User: The target is a glutaredoxin from Thermodesulfobacteriota, and the binder is an antibody Fv.

Target sequence: MSKMIIYGKPTCPHTRRALEAYPDAEFVDVLMSAEDLNKMLELSGGKRRIPVIVEDGNVTIGYNRGS

Starting design: VH: QVQLVQSGAEVKKPGSSVKVSCKASGGTFDKYLVGWVRQAPGQGLEWVGSVFLFFDDTNYARKFQGRVTITADKSSNIAYMELTSLRFEDTAVYYCARMEYLSGSGSSKRSLGALAVWGQGTTVTVSS VL: QSALTQPPSASGSPGQSVTISCTGTYNDDDRYKYVSWYQQHAGKVPKLMIFEVSKRPSGVPDRFSGSKSGNTASLTVSGLQAEDEADYYCSSFDRKRYVLVFGGGTKLTVL

What is the site like?

Expert: It centres on the target's largely helical stretch from Val30 to Leu41, with neighbouring strand and loop residues. Leu31, Met32 and Leu37 offer hydrophobic surface, while Lys9, Asp29, Glu35, Asp36 and Arg48 supply charge. Every structure and binding outcome here comes from computation rather than experiment. Numbering runs sequentially along each chain, and antibody residues are marked heavy or light.

User: Does the light Val99Ile mutant improve binding to the target?

Expert: No, predicted binding is neither better nor worse. Neither side chain keeps a contact with the target from this CDR-L3 position, so the extra carbon probably has little to act on. The starting design remains the running best.

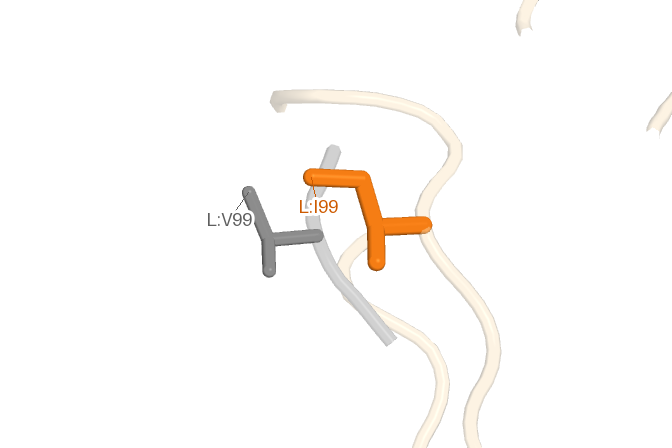
Light Val99Ile, with the old side chain in gray and the new in orange; target residues, blue in close-ups, are too distant to appear. Each close-up shows one of several predicted models, with close polar atoms joined by dashes; the discussion ignores those that don't recur across predictions.

User: Does light Arg95Lys raise, lower or preserve binding?

Expert: It is predicted to preserve it. Both long, positive side chains rest against target Met32 from CDR-L3. Light Tyr98 loses touch with target Thr11 at no evident cost, and the edit is not kept.

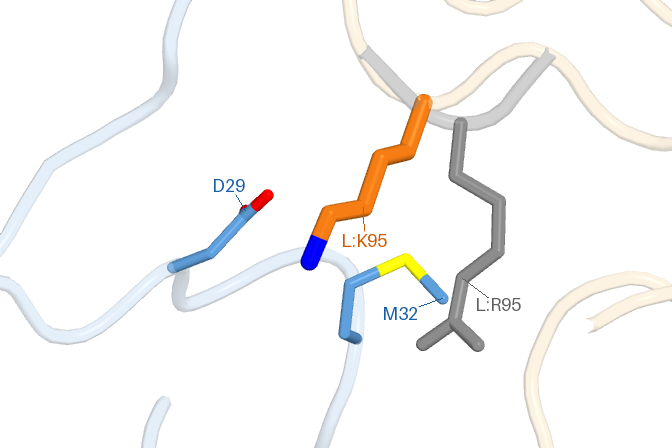
Light Arg95Lys, with target Asp29 and Met32.

User: Is the light Lys96Val mutant going to bind worse?

Expert: No, about equally in the prediction. This CDR-L3 lysine only grazes target Pro10 and Thr11, and valine just brushes Thr11, suggesting a peripheral position. The running best is unchanged.

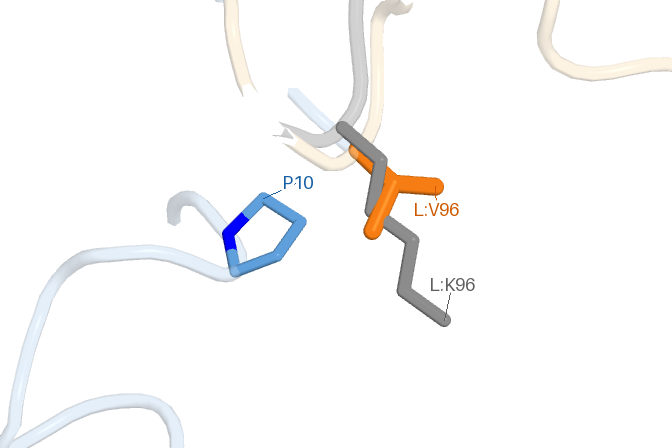
Light Lys96Val, with target Pro10.

User: Is heavy Tyr101Pro an improvement?

Expert: No, it is a large predicted regression. The CDR-H3 tyrosine lies against target Ser33 and Ala34, whereas the mutant cannot be placed reliably on the target. Proline restricts the backbone and removes its amide hydrogen, so it may distort the loop.

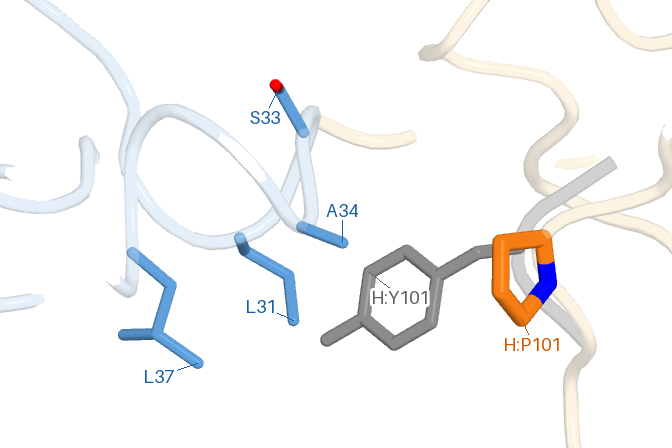
Heavy Tyr101Pro laid onto the earlier design's pose, with target Leu31, Ser33, Ala34 and Leu37.

User: What does heavy Asp30Ser do to binding?

Expert: It lowers predicted binding. The CDR-H1 aspartate forms a salt bridge with target Arg48, which neutral serine cannot replace. That may matter in this design, but the mutant's pose is too uncertain to confirm the cause.

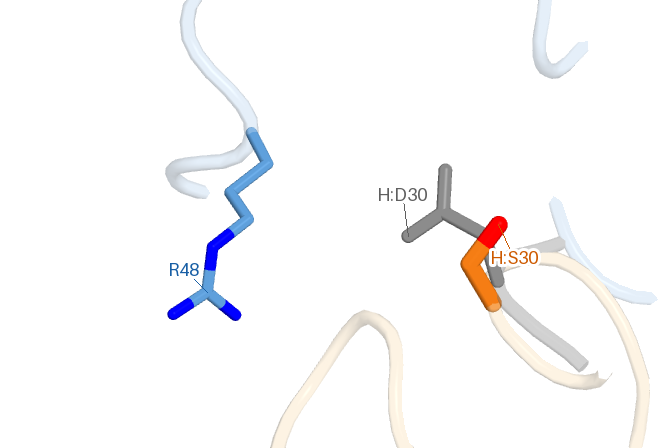
Heavy Asp30Ser, with target Arg48.

User: Will the heavy Leu112Asp mutant bind worse?

Expert: No, it is predicted to bind far better, and it becomes the running best. The CDR-H3 leucine touches target Leu31, while the aspartate has no lasting target contact, so its own contacts do not explain the gain.

Elsewhere, heavy Phe52 reaches target Leu37, heavy Phe54 gains a backbone hydrogen bond to target Arg48, and heavy Asn59 hydrogen-bonds to target Lys9. The salt bridge from heavy Asp30 to target Arg48 disappears, as do the contacts of heavy Phe54 with target Met40 and light Arg95 with target Met32. The edit may let the whole interface settle differently.

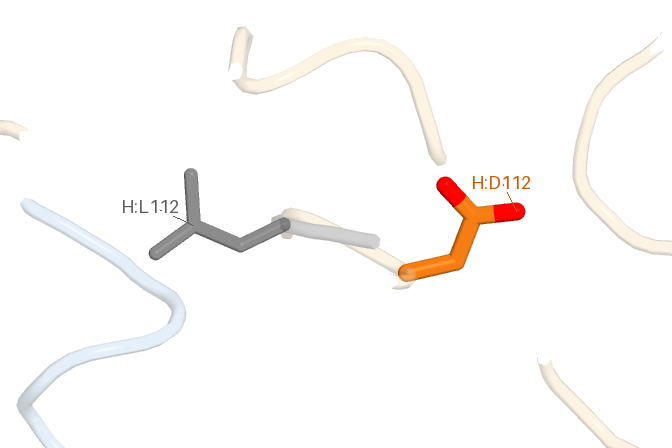
Heavy Leu112Asp, with the old binder laid onto the new pose and no target residue near enough to draw.

User: With heavy Asp112 carried forward, does heavy Phe52Met improve binding?

Expert: No, the prediction is a large regression. The CDR-H2 phenylalanine spans target Leu31 and Leu37, but methionine reaches only Leu31. A broad, rigid ring probably covers this hydrophobic patch better than a flexible chain. Heavy Lys74 also moves out of range of the similarly charged target Arg48, without rescuing the mutant.

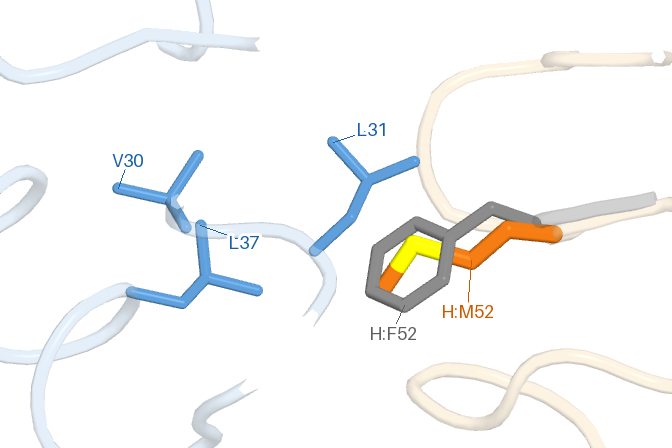
Heavy Phe52Met, with target Val30, Leu31 and Leu37.

User: Does heavy Lys31Gln raise, lower or preserve binding?

Expert: It lowers computed binding. Glutamine keeps this CDR-H1 position against target Leu37 but loses lysine's hydrogen bond to target Asn38, perhaps because it is shorter. Also gone are the backbone hydrogen bonds from heavy Phe54 to target Arg48 and heavy Lys109 to target Ser33, and the packing of heavy Ser111 against target Met32. Heavy Asp30 regains its salt bridge and heavy Phe55 picks up target Met40 and Arg49, evidently without compensating.

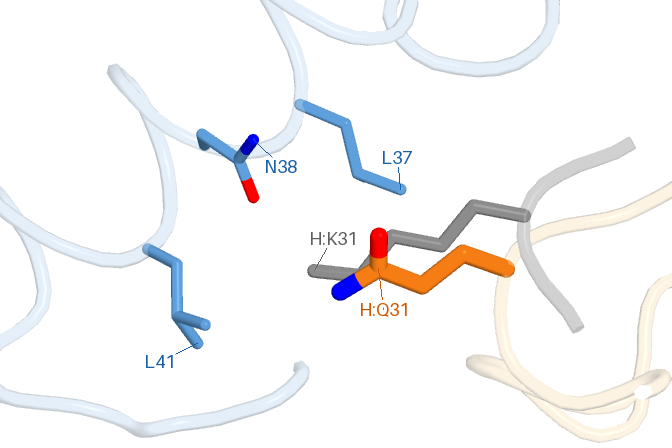
Heavy Lys31Gln, with target Leu37, Asn38 and Leu41.

User: Is the light Tyr98Arg mutant going to bind worse?

Expert: Yes, far worse by prediction. In the running best, this CDR-L3 tyrosine nestles among target Lys9, Pro10, Asp29, Leu31 and Met32, and hydrogen-bonds to Asp29. The mutant has no dependable pose. Arginine could in principle pair with that aspartate, but it probably replaces the ring's packing poorly and brings positive charge near target Lys9.

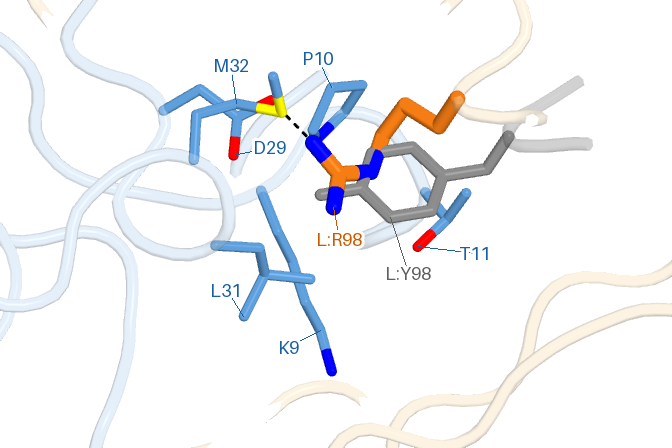
Light Tyr98Arg, with target Lys9, Pro10, Thr11, Asp29, Leu31 and Met32.

User: Does heavy Phe52Ile represent an improvement?

Expert: No, modelled binding falls sharply. Like methionine, isoleucine retains target Leu31 and misses Leu37. Heavy Phe55 also loses target Leu37, and the hydrogen bonds from heavy Phe54 to target Arg48 and heavy Asn59 to target Lys9 break. New contacts, including heavy Phe55 with target Lys9 and heavy Met99 with target Met32, do not make up the difference. Hydrophobicity alone seems insufficient here.

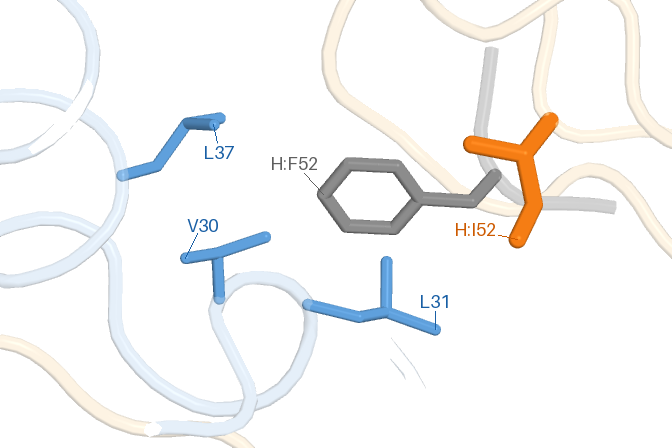
Heavy Phe52Ile, with target Val30, Leu31 and Leu37.

User: How does heavy Ser111Glu affect binding?

Expert: It lowers predicted binding greatly. This CDR-H3 serine sits against target Met32, and their backbones share a hydrogen bond. So close an approach may leave little room for a larger, charged side chain, though the mutant yields no trustworthy structure to check.

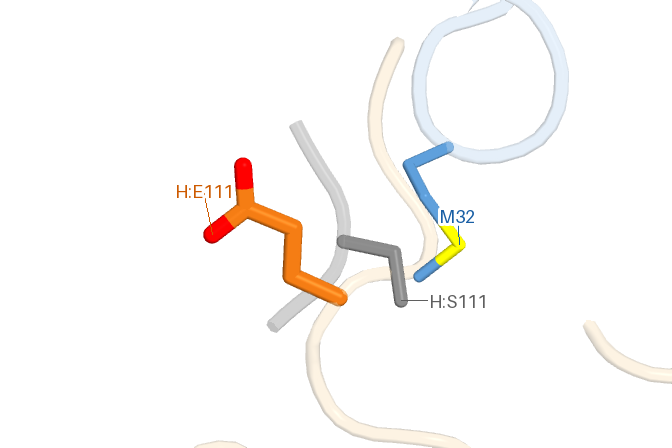
Heavy Ser111Glu, with target Met32.

User: Will the heavy Phe52Leu mutant bind worse?

Expert: Yes, it is expected to bind far worse. Leucine also touches target Leu31 alone, while heavy Asn59 loses its hydrogen bond to target Lys9 and light Tyr98 its packing against target Asp29. Methionine, isoleucine and leucine all miss target Leu37, which supports the inference that the ring's reach and shape matter.

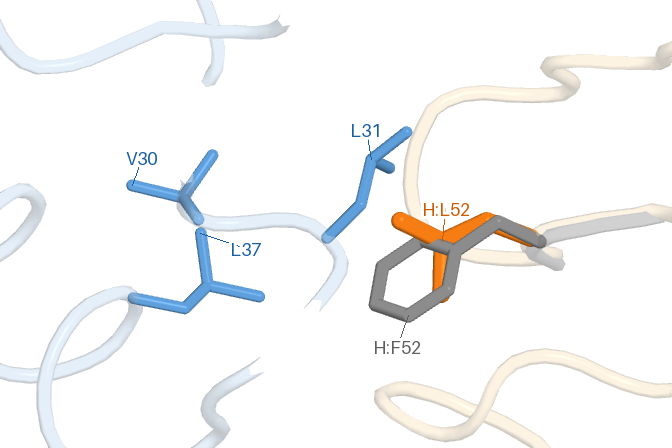
Heavy Phe52Leu, with target Val30, Leu31 and Leu37.

User: Is heavy Leu33Val an improvement?

Expert: No, it is a large computed regression. The CDR-H1 leucine only skims target Met32, and valine only skims target Leu31, so direct contacts explain little. Elsewhere, the hydrogen bonds from heavy Asn59 to target Lys9 and heavy Lys109 to target Ser33 vanish, along with light Tyr98's packing against target Asp29, although heavy Asp30 regains its salt bridge and heavy Phe55 reaches target Met40. The leucine may help position the surrounding loops.

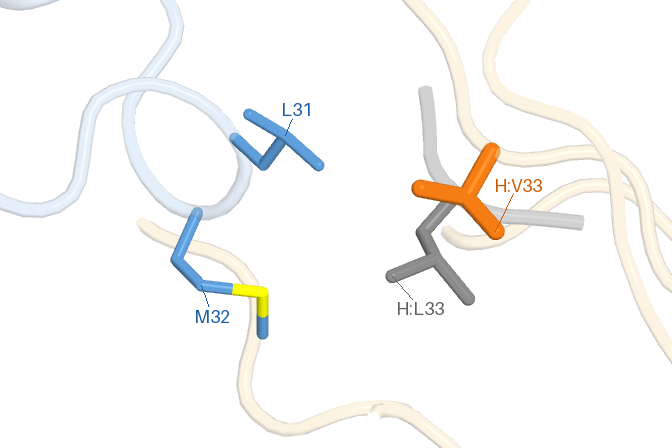
Heavy Leu33Val, with target Leu31 and Met32.

User: Does heavy Ser111Ala raise, lower or preserve binding?

Expert: It preserves predicted binding. Alanine keeps both the packing and the backbone hydrogen bond with target Met32, though heavy Lys109 loses its backbone bond to target Ser33. The hydroxyl appears dispensable when the side chain stays small. The running best retains serine.

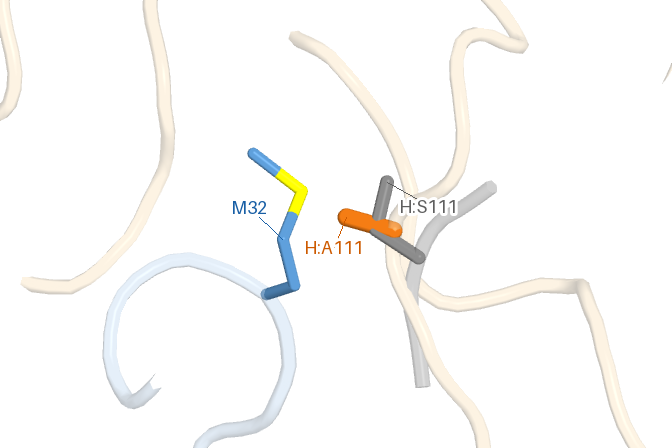
Heavy Ser111Ala, with target Met32.

User: Is the heavy Phe55Thr mutant going to bind worse?

Expert: Yes, far worse in the model. This CDR-H2 ring lies against target Val30, Leu31, Leu37, Arg48 and Ile50, whereas threonine scarcely reaches Arg48. A small polar side chain probably leaves this mostly hydrophobic surface uncovered. Gains elsewhere, such as heavy Leu33 meeting target Leu31 and heavy Lys109 exchanging a backbone bond with target Ser33 for one with Ala34, do not offset the loss.

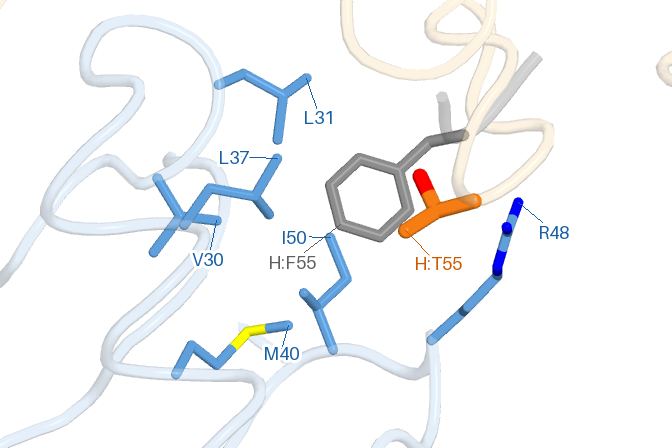
Heavy Phe55Thr, with target Val30, Leu31, Leu37, Met40, Arg48 and Ile50.

User: Does heavy Ser111Ile improve binding?

Expert: No, a large regression is predicted. Isoleucine keeps serine's packing and backbone bond with target Met32. However, heavy Asn59 loses its hydrogen bond to target Lys9, light Tyr98 its packing against that lysine, and heavy Lys109 its backbone bond to target Ser33, while the heavy Asp30 salt bridge returns. Taken with glutamate and alanine, this suggests that bulk here disturbs the wider fit.

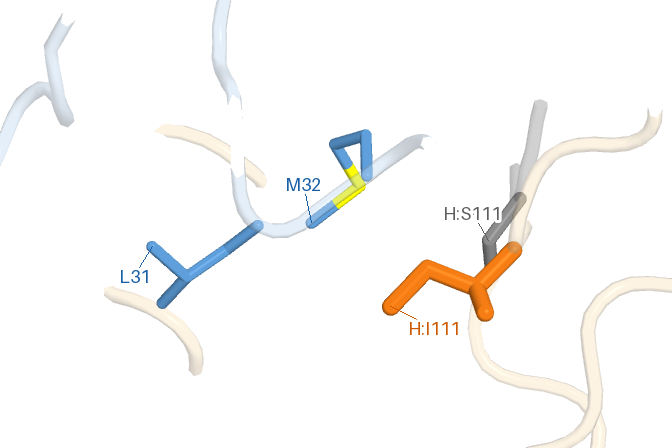
Heavy Ser111Ile, with target Leu31 and Met32.

User: What does light Arg31Lys do to binding?

Expert: It preserves modelled binding. Neither residue engages the target consistently from this CDR-L1 position, and the charge is the same. The edit is not kept.

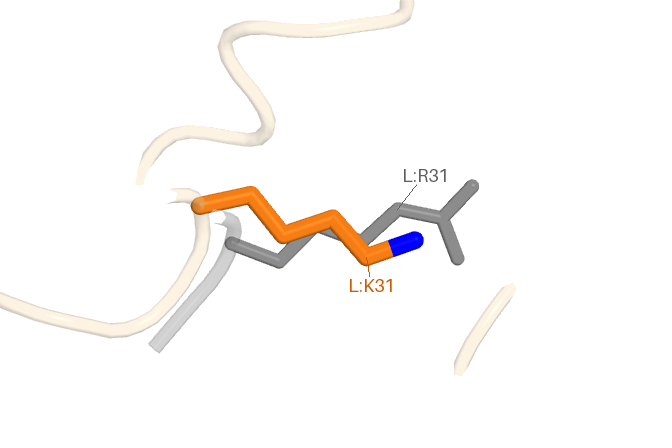
Light Arg31Lys, with no target residue near enough to draw.

User: Will the heavy Tyr101Gln mutant bind worse?

Expert: No, it is predicted to bind better, and it becomes the running best. The tyrosine rests against target Met32, Ser33 and Ala34. Glutamine stays against Met32 and Ser33 and hydrogen-bonds to the backbone of Ala34, so its flexible amide seems to suit this polar spot. Heavy Lys31 now touches target Ala34, and heavy Ser108 hydrogen-bonds to target Asp36 and Lys39. In exchange, heavy Phe55 loses target Ile50 and heavy Asn59 its bond to target Lys9. Since the ring is replaceable, proline's result more likely reflects its backbone constraints.

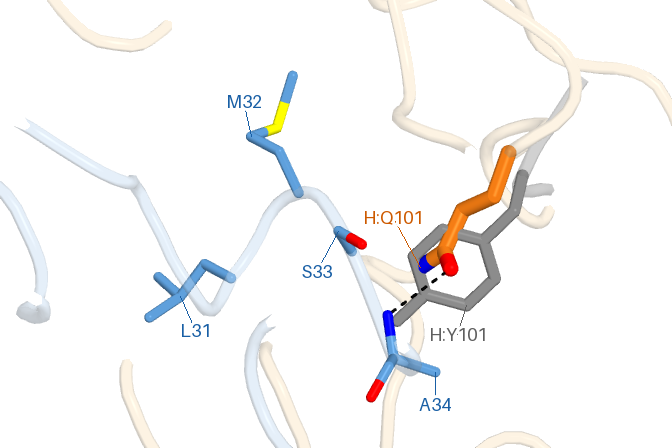
Heavy Tyr101Gln, with target Leu31, Met32, Ser33 and Ala34.

User: Which design is best overall?

Expert: The one carrying heavy Leu112Asp and heavy Tyr101Gln. It is predicted to bind far better than the start, with moderate confidence in the modelled interface.

Final design: VH: QVQLVQSGAEVKKPGSSVKVSCKASGGTFDKYLVGWVRQAPGQGLEWVGSVFLFFDDTNYARKFQGRVTITADKSSNIAYMELTSLRFEDTAVYYCARMEQLSGSGSSKRSDGALAVWGQGTTVTVSS VL: QSALTQPPSASGSPGQSVTISCTGTYNDDDRYKYVSWYQQHAGKVPKLMIFEVSKRPSGVPDRFSGSKSGNTASLTVSGLQAEDEADYYCSSFDRKRYVLVFGGGTKLTVL

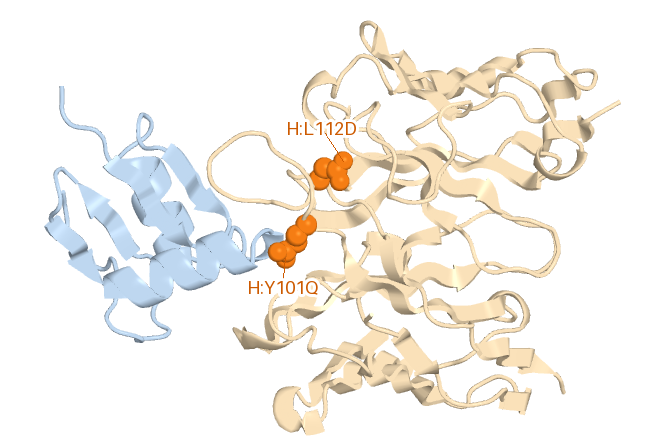
The final complex, with the target pale blue, the binder pale orange and the side chains that differ from the start as orange spheres.

User: What does this target want from a binder?

Expert: The predictions favor aromatic cover over target Leu31 and Leu37. Heavy Phe52 and Phe55 touch both, and heavy Phe54, untested by any edit, adds target Leu37, Leu41 and Arg48. Light Tyr98 combines contact with target Leu31 and a hydrogen bond to target Asp29.

Around that core, they favor polar partners: lysine at heavy 31 for target Asn38, and glutamine at heavy 101 for the backbone of target Ala34. Heavy 111 does best with a small residue, serine or alanine, where its backbone meets target Met32. Aspartate is preferred to leucine at heavy 112, and leucine to valine at heavy 33, both apparently for indirect reasons. Aspartate also beats serine at heavy 30 in the starting design, although the final interface lacks its salt bridge.

The predictions argue against non-aromatic replacements at heavy 52, heavy 55 and light 98, bulk at heavy 111, and proline at heavy 101. They show little to gain from the peripheral edits tried at light 31, 95, 96 and 99.